Target, WD repeat-containing protein 8 from Gnathostomata: MNFSESFKLSGLLCRFSPDGKYLASCVQYRLVVRDVKTLQILQLYTCLDQIQHIEWSADSLFILCAMYRRGLVQVWSLEQPEWHCKIDEGSAGLVASCWSPDGRHILNTTEFHVSWPSVAHPVLCV

Starting design, a 64-residue minibinder: GIRKIIREILEKILLEILIKNMKKLMKKFYENGMNEKSKKKFVREVKKLLKIHRKIKKIIRKIF

A model of the two together, with the target as the first chain:
């Protein structure tokens, strides 16, 4: 990663959790979650490609990481850091990804198709 | 260059608008009971948004 790419990613991918307790930030492939009060790193996640968009779930427990060029979405759990969900839309060119209003699904669009896969909670993960 | 930076900012803003509009449509879909009629309408409206998004993105890339 050259310097200009790191600056661009670090400058645009930072989100507070809805409850205000956590700050998620991204550099390249890595998602760092910090406690807002102490600024200490609580979790570090590594995605399979450069992260282009992040979004907290409404309950502040899950983080969506979208890798649009790769067509991949990864979801991480703050309470169960070893759990993850991977949604691969393939080479169709993922255009947008976001949480559903109830937090049970992720809405993915490509240029020609819409999907909303379910997100399994950690009790059902493998 | 400055043109590439402007293009990237505009495409980011365009994406944020798309996501906001898709969330509005999905909220309406949930409010209407998530039946097959509402699902077909939701999908149709999202496809319209995607067509507009693609057209504007092409214009941005032509200019910048």
């Amino acid at each position: 990663m050259n310097f200009s790419e790191s600056f661009k990613l670090s400058g645009l991918l930072c989100r507070f959790s809805p409850d205000g307790k956590y700050l998620a930030s991204c550099v390249q492939y890595r998602l760092v979650v910090r406690d807002v009060k102490t600024l200490q790193i609580l979790q570090l996640y590594t995605c399979l490609d450069q992260i282009q968009h992040i979004e907290w779930s409404a309950d502040s427990l899950f983080i969506l990481c979208a890798m649009y060029r790769r067509g991949l979405v990864q979801v991480w759990s703050l309470e169960q850091p070893e759990w993850h969900c991977k949604i691969d839309e393939g080479s169709a060119g993922l255009v947008a990804s976001c949480w559903s209003p109830d937090g049970r699904h992720i809405l993915n669009t490509t240029e020609f198709h819409v999907s909303w896969p379910s997100v399994a909670h950690p009790v059902l993960c493998v | 260059g400055i043109r590439k930076i402007i293009r990237e900012i505009l495409e980011k803003i365009l994406l944020e608008i798309l996501i906001k509009n898709m969330k509005k449509l999905m909220k309406k879909f949930y409010e209407n009971g998530m039946n097959e009629k509402s699902k077909k309408k939701f999908v149709r409206e999202v496809k319209k948004l995607l067509k507009i998004h693609r057209k504007i993105k092409k214009i941005i890339r032509k200019i910048f």

The site ran across target strands carrying E55, A96, C98, L107 and T109 and out onto loops carrying P101, D102, E111, V114 and W116. The binder met it with two helices, the first presenting L15, I19, M22, K23, M26 and Y30, the second K39, F42, V43, V46, L50 and R54. All structures and binding outcomes here were computed, and none was checked by experiment.

The first mutant, H53N on the binder's second helix, left computed binding about where it was. Histidine had only grazed target V95, and asparagine did the same, so there seemed little to lose. The starting sequence remained the working design.

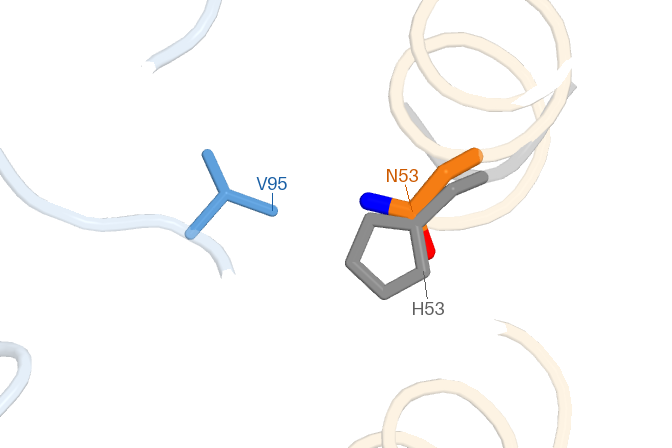
H53N beside target V95, with the old side chain in gray, the new one in orange and target residues in blue. These views use one predicted model apiece and draw its polar contacts as dashes; the text counts only contacts that most of the models share.

K23V, on the first helix, was predicted to bind more weakly. The lysine had formed a salt bridge with target E55 and lain against C98. A short, uncharged valine cannot make that bridge, a likely cause, though the mutant could not be placed reliably on the target.

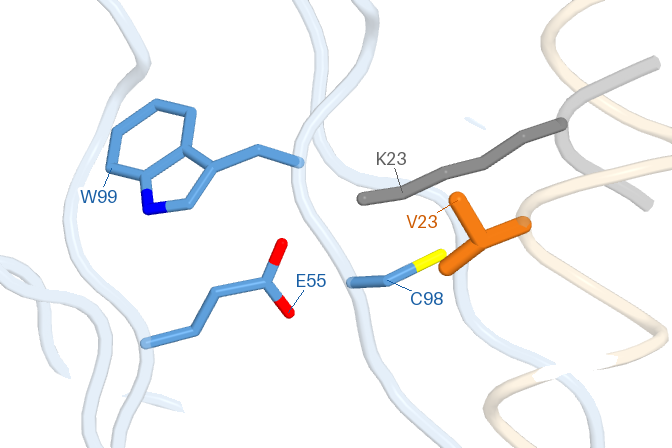
K23V with target E55, C98 and W99.

With M26F, computed binding went up. Methionine had rested against target S100, P101, L107 and W116, while phenylalanine met W99, S100, L107 and W116. Its broad, rigid ring probably filled the space by L107 and W116 better than a flexible chain. This mutant became the working design.

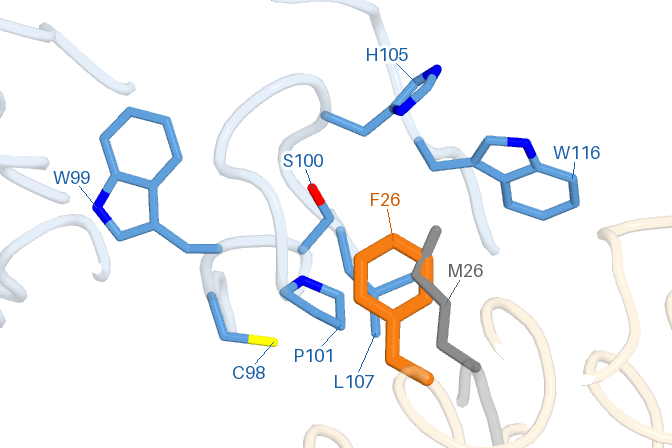
M26F among target W99, S100, P101, L107 and W116.

K23W sent computed binding sharply down, and the binder's position became uncertain. Like valine, tryptophan lacks the charge to pair with target E55, and its bulk may also have been hard to fit beside C98.

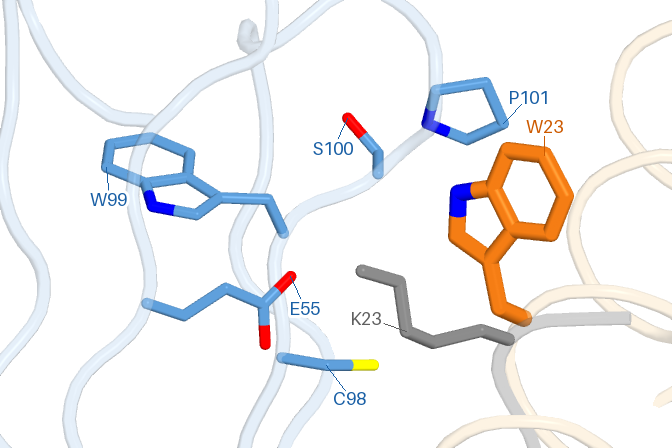
K23W near target E55, C98 and P101.

L15M, on the first helix, made no clear difference to predicted binding. Leucine had touched target Y68 and A96, and methionine kept only Y68. Binder R54 also lost a hydrogen bond to the backbone of target E111, so the contacts did not explain the tie. The edit was not kept.

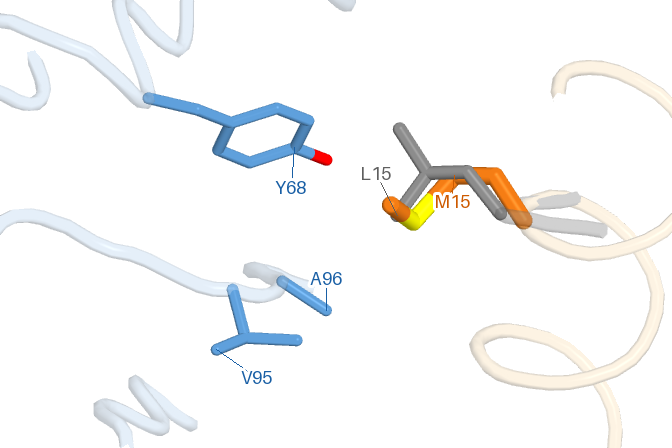
L15M with target Y68, V95 and A96.

Computed binding went down with L18I, a turn further along. Leucine had brushed target V95 and A96, isoleucine brushed only A96, and binder H53 moved against V95. These small shifts gave no clear cause, though isoleucine's branch near the backbone may have suited the helix less well.

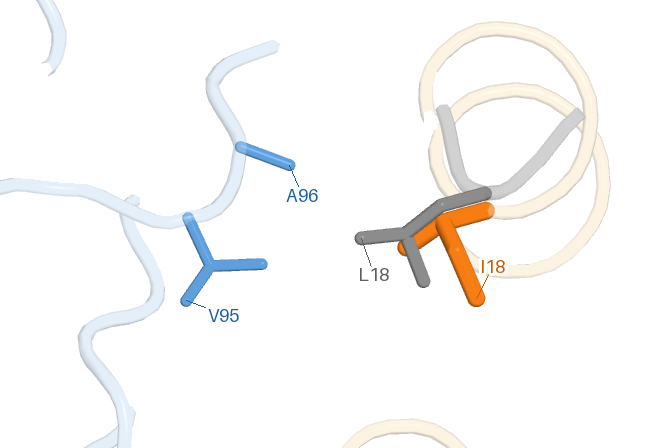
L18I beside target V95 and A96.

The H53R mutant was predicted to bind more tightly. Arginine lay against target V95, which histidine and asparagine had hardly reached, probably thanks to its long hydrocarbon stem. The first helix also resettled: binder L15, I19 and K23 gained target V95, C98 and P101 respectively, while contacts with target Y68 and H53 fell away and binder M22 left A96. H53R joined M26F in the working design.

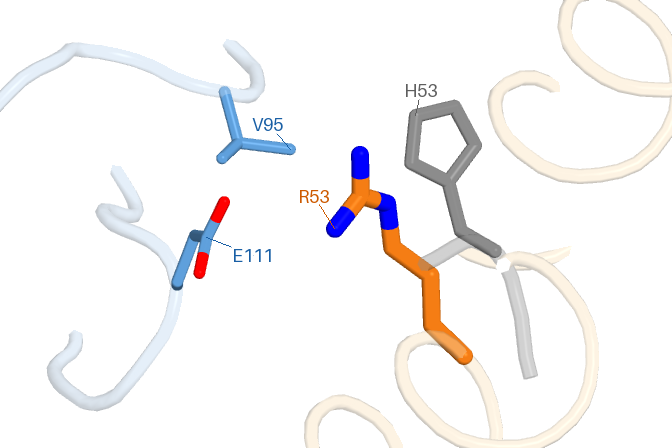
H53R with target V95 and E111.

F42V, on the second helix, brought a large drop in computed binding. The phenylalanine had spanned target V114 and W116, but valine reached only W116. The first helix shifted too, giving up its new contacts with target V95, C98 and P101. The large ring apparently helped seat the whole binder.

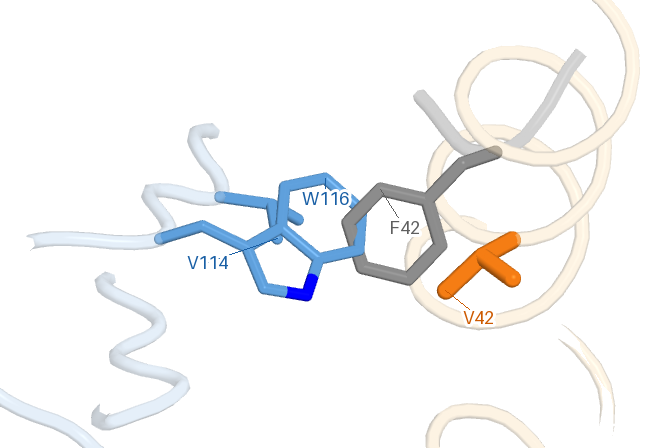
F42V against target V114 and W116.

F26I was predicted to bind far more weakly. In the working design, the ring nestled among target S100, P101, H105, L107 and W116. With isoleucine, no dependable binding position emerged, suggesting that being hydrophobic was not enough at this spot.

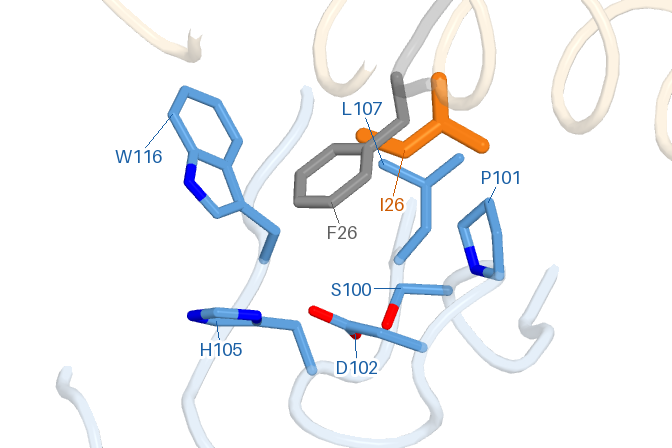
F26I among target S100, P101, H105, L107 and W116.

For R54Y, on the second helix, computed binding fell steeply. Arginine had hydrogen-bonded to the backbone of target E111 and leaned on F112, whereas tyrosine merely skimmed E111. Binder I19 also slipped off target A96 and C98. The stiff ring seemed unable to replace a long, flexible hydrogen-bond donor at this loop.

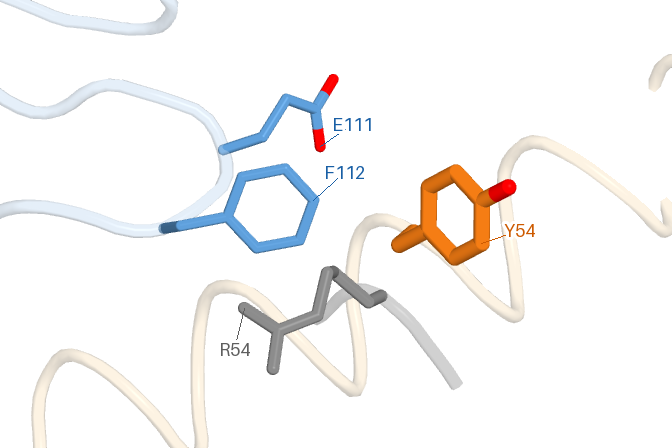
R54Y beside target E111 and F112.

F26L also took computed binding far down, and the complex could not be modelled with confidence. Leucine branches further from the backbone than isoleucine, but both may lack the reach of methionine or phenylalanine toward target L107 and W116.

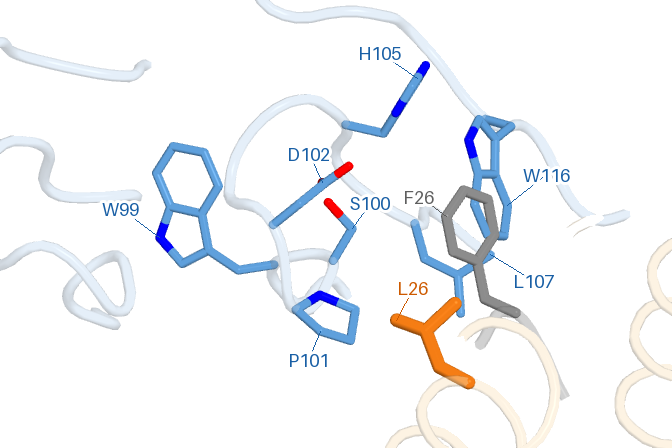
F26L with target S100, P101, H105, L107 and W116.

Weaker binding was predicted for L50K, on the second helix. Leucine had sat against target T109, E111, F112 and H113. Lysine stayed on T109 and hydrogen-bonded to it and to the backbone of T110 and H113, but binder R54 lost its bond to E111, and binder K12 neared the like-charged target R15. The new bonds probably did not repay the cost of putting a charge in leucine's snug place.

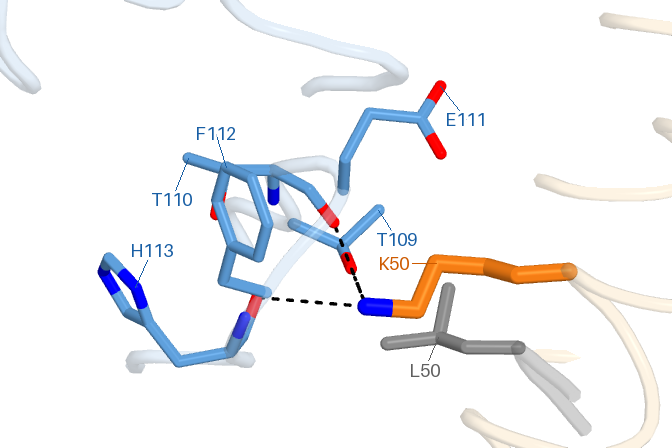
L50K along target T109, T110, E111, F112 and H113.

L15V raised computed binding. Leucine had pressed against target V95 and A96, and the smaller valine touched them only lightly, while binder K57 gained a salt bridge with target E111. Less bulk here may have let the helices settle more favorably, since the local contacts alone did not explain the gain. L15V was added to the working design.

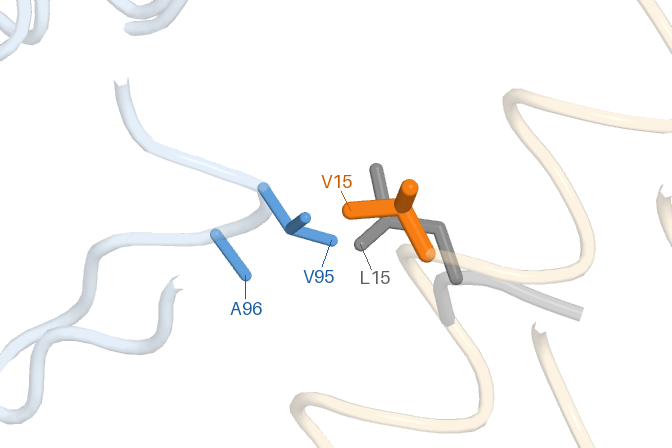
L15V beside target V95 and A96.

The I19L mutant, on the first helix, was predicted to bind much more weakly. Leucine kept isoleucine's contacts with target A96 and C98 and added S97, but binder K23 lost target P101 and binder L50 lost E111. The two side chains are the same size, so shape probably mattered, with leucine nudging the binder out of its fit on the strand.

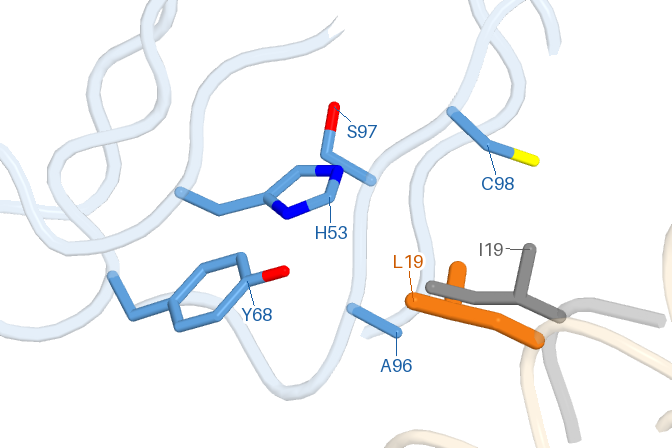
I19L over target A96, S97 and C98.

F26L, now made alongside V15, again cut computed binding heavily. This time the model showed leucine keeping target S100 and P101 but missing H105, L107 and W116, and binder I19, K23 and F42 each lost contact as well. That supported the idea that position 26 needed reach.

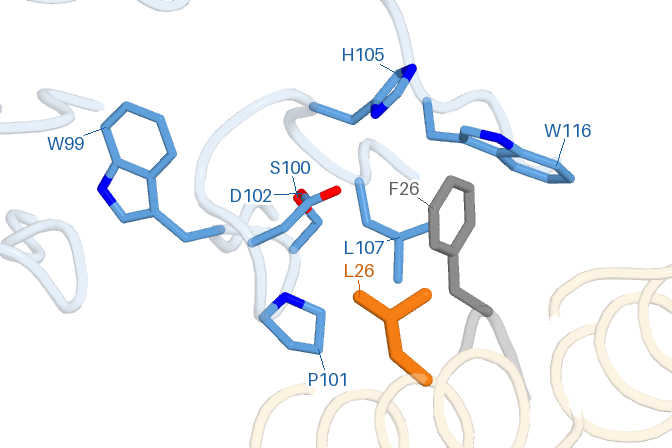
F26L in the V15 design, with target S100, P101, H105, L107 and W116.

With L50E, computed binding declined. Glutamate touched target V95 and T109 but gave up leucine's hold on E111, F112 and H113. Binder R54 came off the same loop, and binder F29 left target W116. Since both charges had fared worse, this position seemed to prefer a nonpolar side chain.

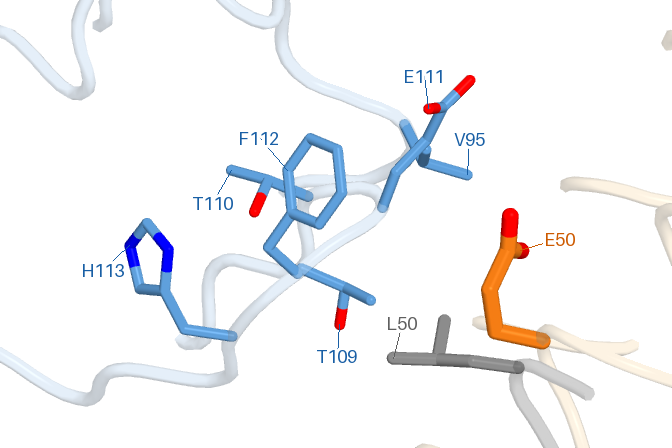
L50E with target V95, T109, E111, F112 and H113.

M22D, on the first helix, was predicted to weaken binding greatly. Methionine had covered target L107 and T109. Aspartate still touched L107 and hydrogen-bonded to T109, and binder Y30 gained hydrogen bonds to target D102 and H105, but contacts with P101 and V114 were lost. Burying a carboxylate against a leucine likely cost more than those bonds returned.

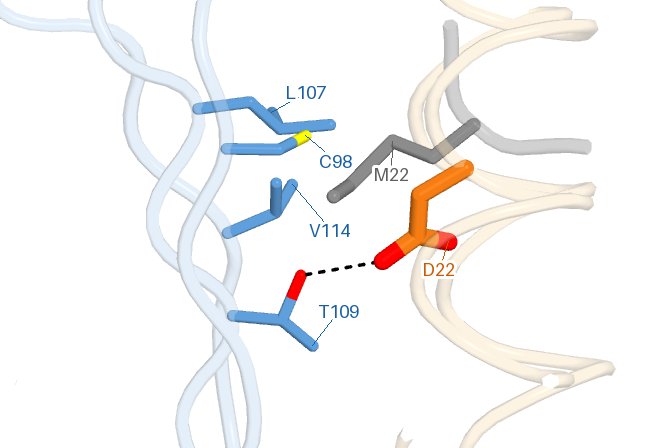
M22D against target L107 and T109.

Computed binding held about steady with K4Y, near the start of the first helix. Neither lysine nor tyrosine made lasting contact with the target, which probably explained the indifference. The edit was not kept.

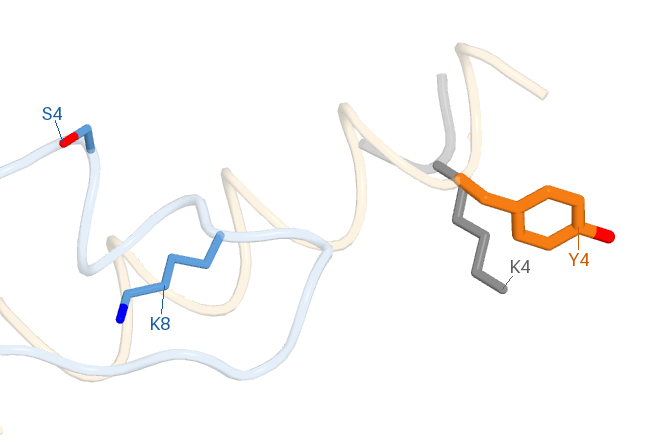
K4Y with target S4 and K8.

The best design carried L15V, M26F and H53R, and was predicted to bind far more tightly than the start, with a confidently modelled interface: GIRKIIREILEKILVEILIKNMKKLFKKFYENGMNEKSKKKFVREVKKLLKIRRKIKKIIRKIF

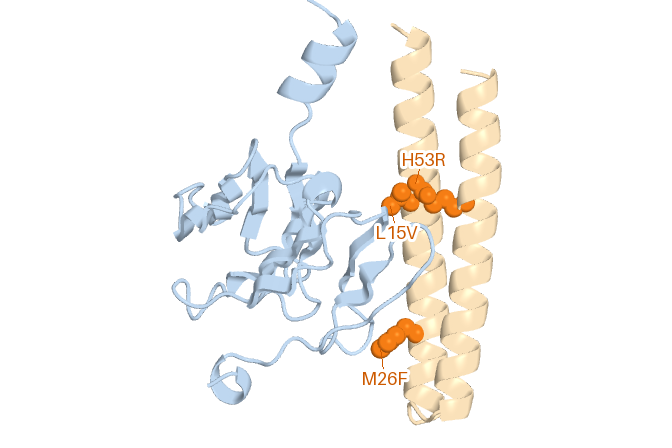
The final complex, with the target in pale blue, the binder in pale orange and the side chains that differ from the start as orange spheres.

Taken together, the predictions favored a closely fitted hydrophobic core. On the first helix, that meant isoleucine at 19 over target A96 and C98, methionine at 22 over L107 and T109, and an aromatic ring at 26 reaching from P101 to W116. On the second, it meant a large ring at 42 across target V114 and W116, and leucine at 50 against T109 and the following loop.

Around that core, the predictions favored long, positively charged binder side chains: K23 paired with target E55, R53 lying on V95, and R54 bonded to the backbone of E111, which also formed a salt bridge with binder K57. Position 15 did best with a small valine, and position 4 tolerated its one change. The predictions argued against charge at 22 or 50, even when it added hydrogen bonds, against branched aliphatic residues at 26 or 42, and against replacing K23 or R54 with uncharged residues. Even swapping leucine and isoleucine, at 18 or 19, lowered computed binding.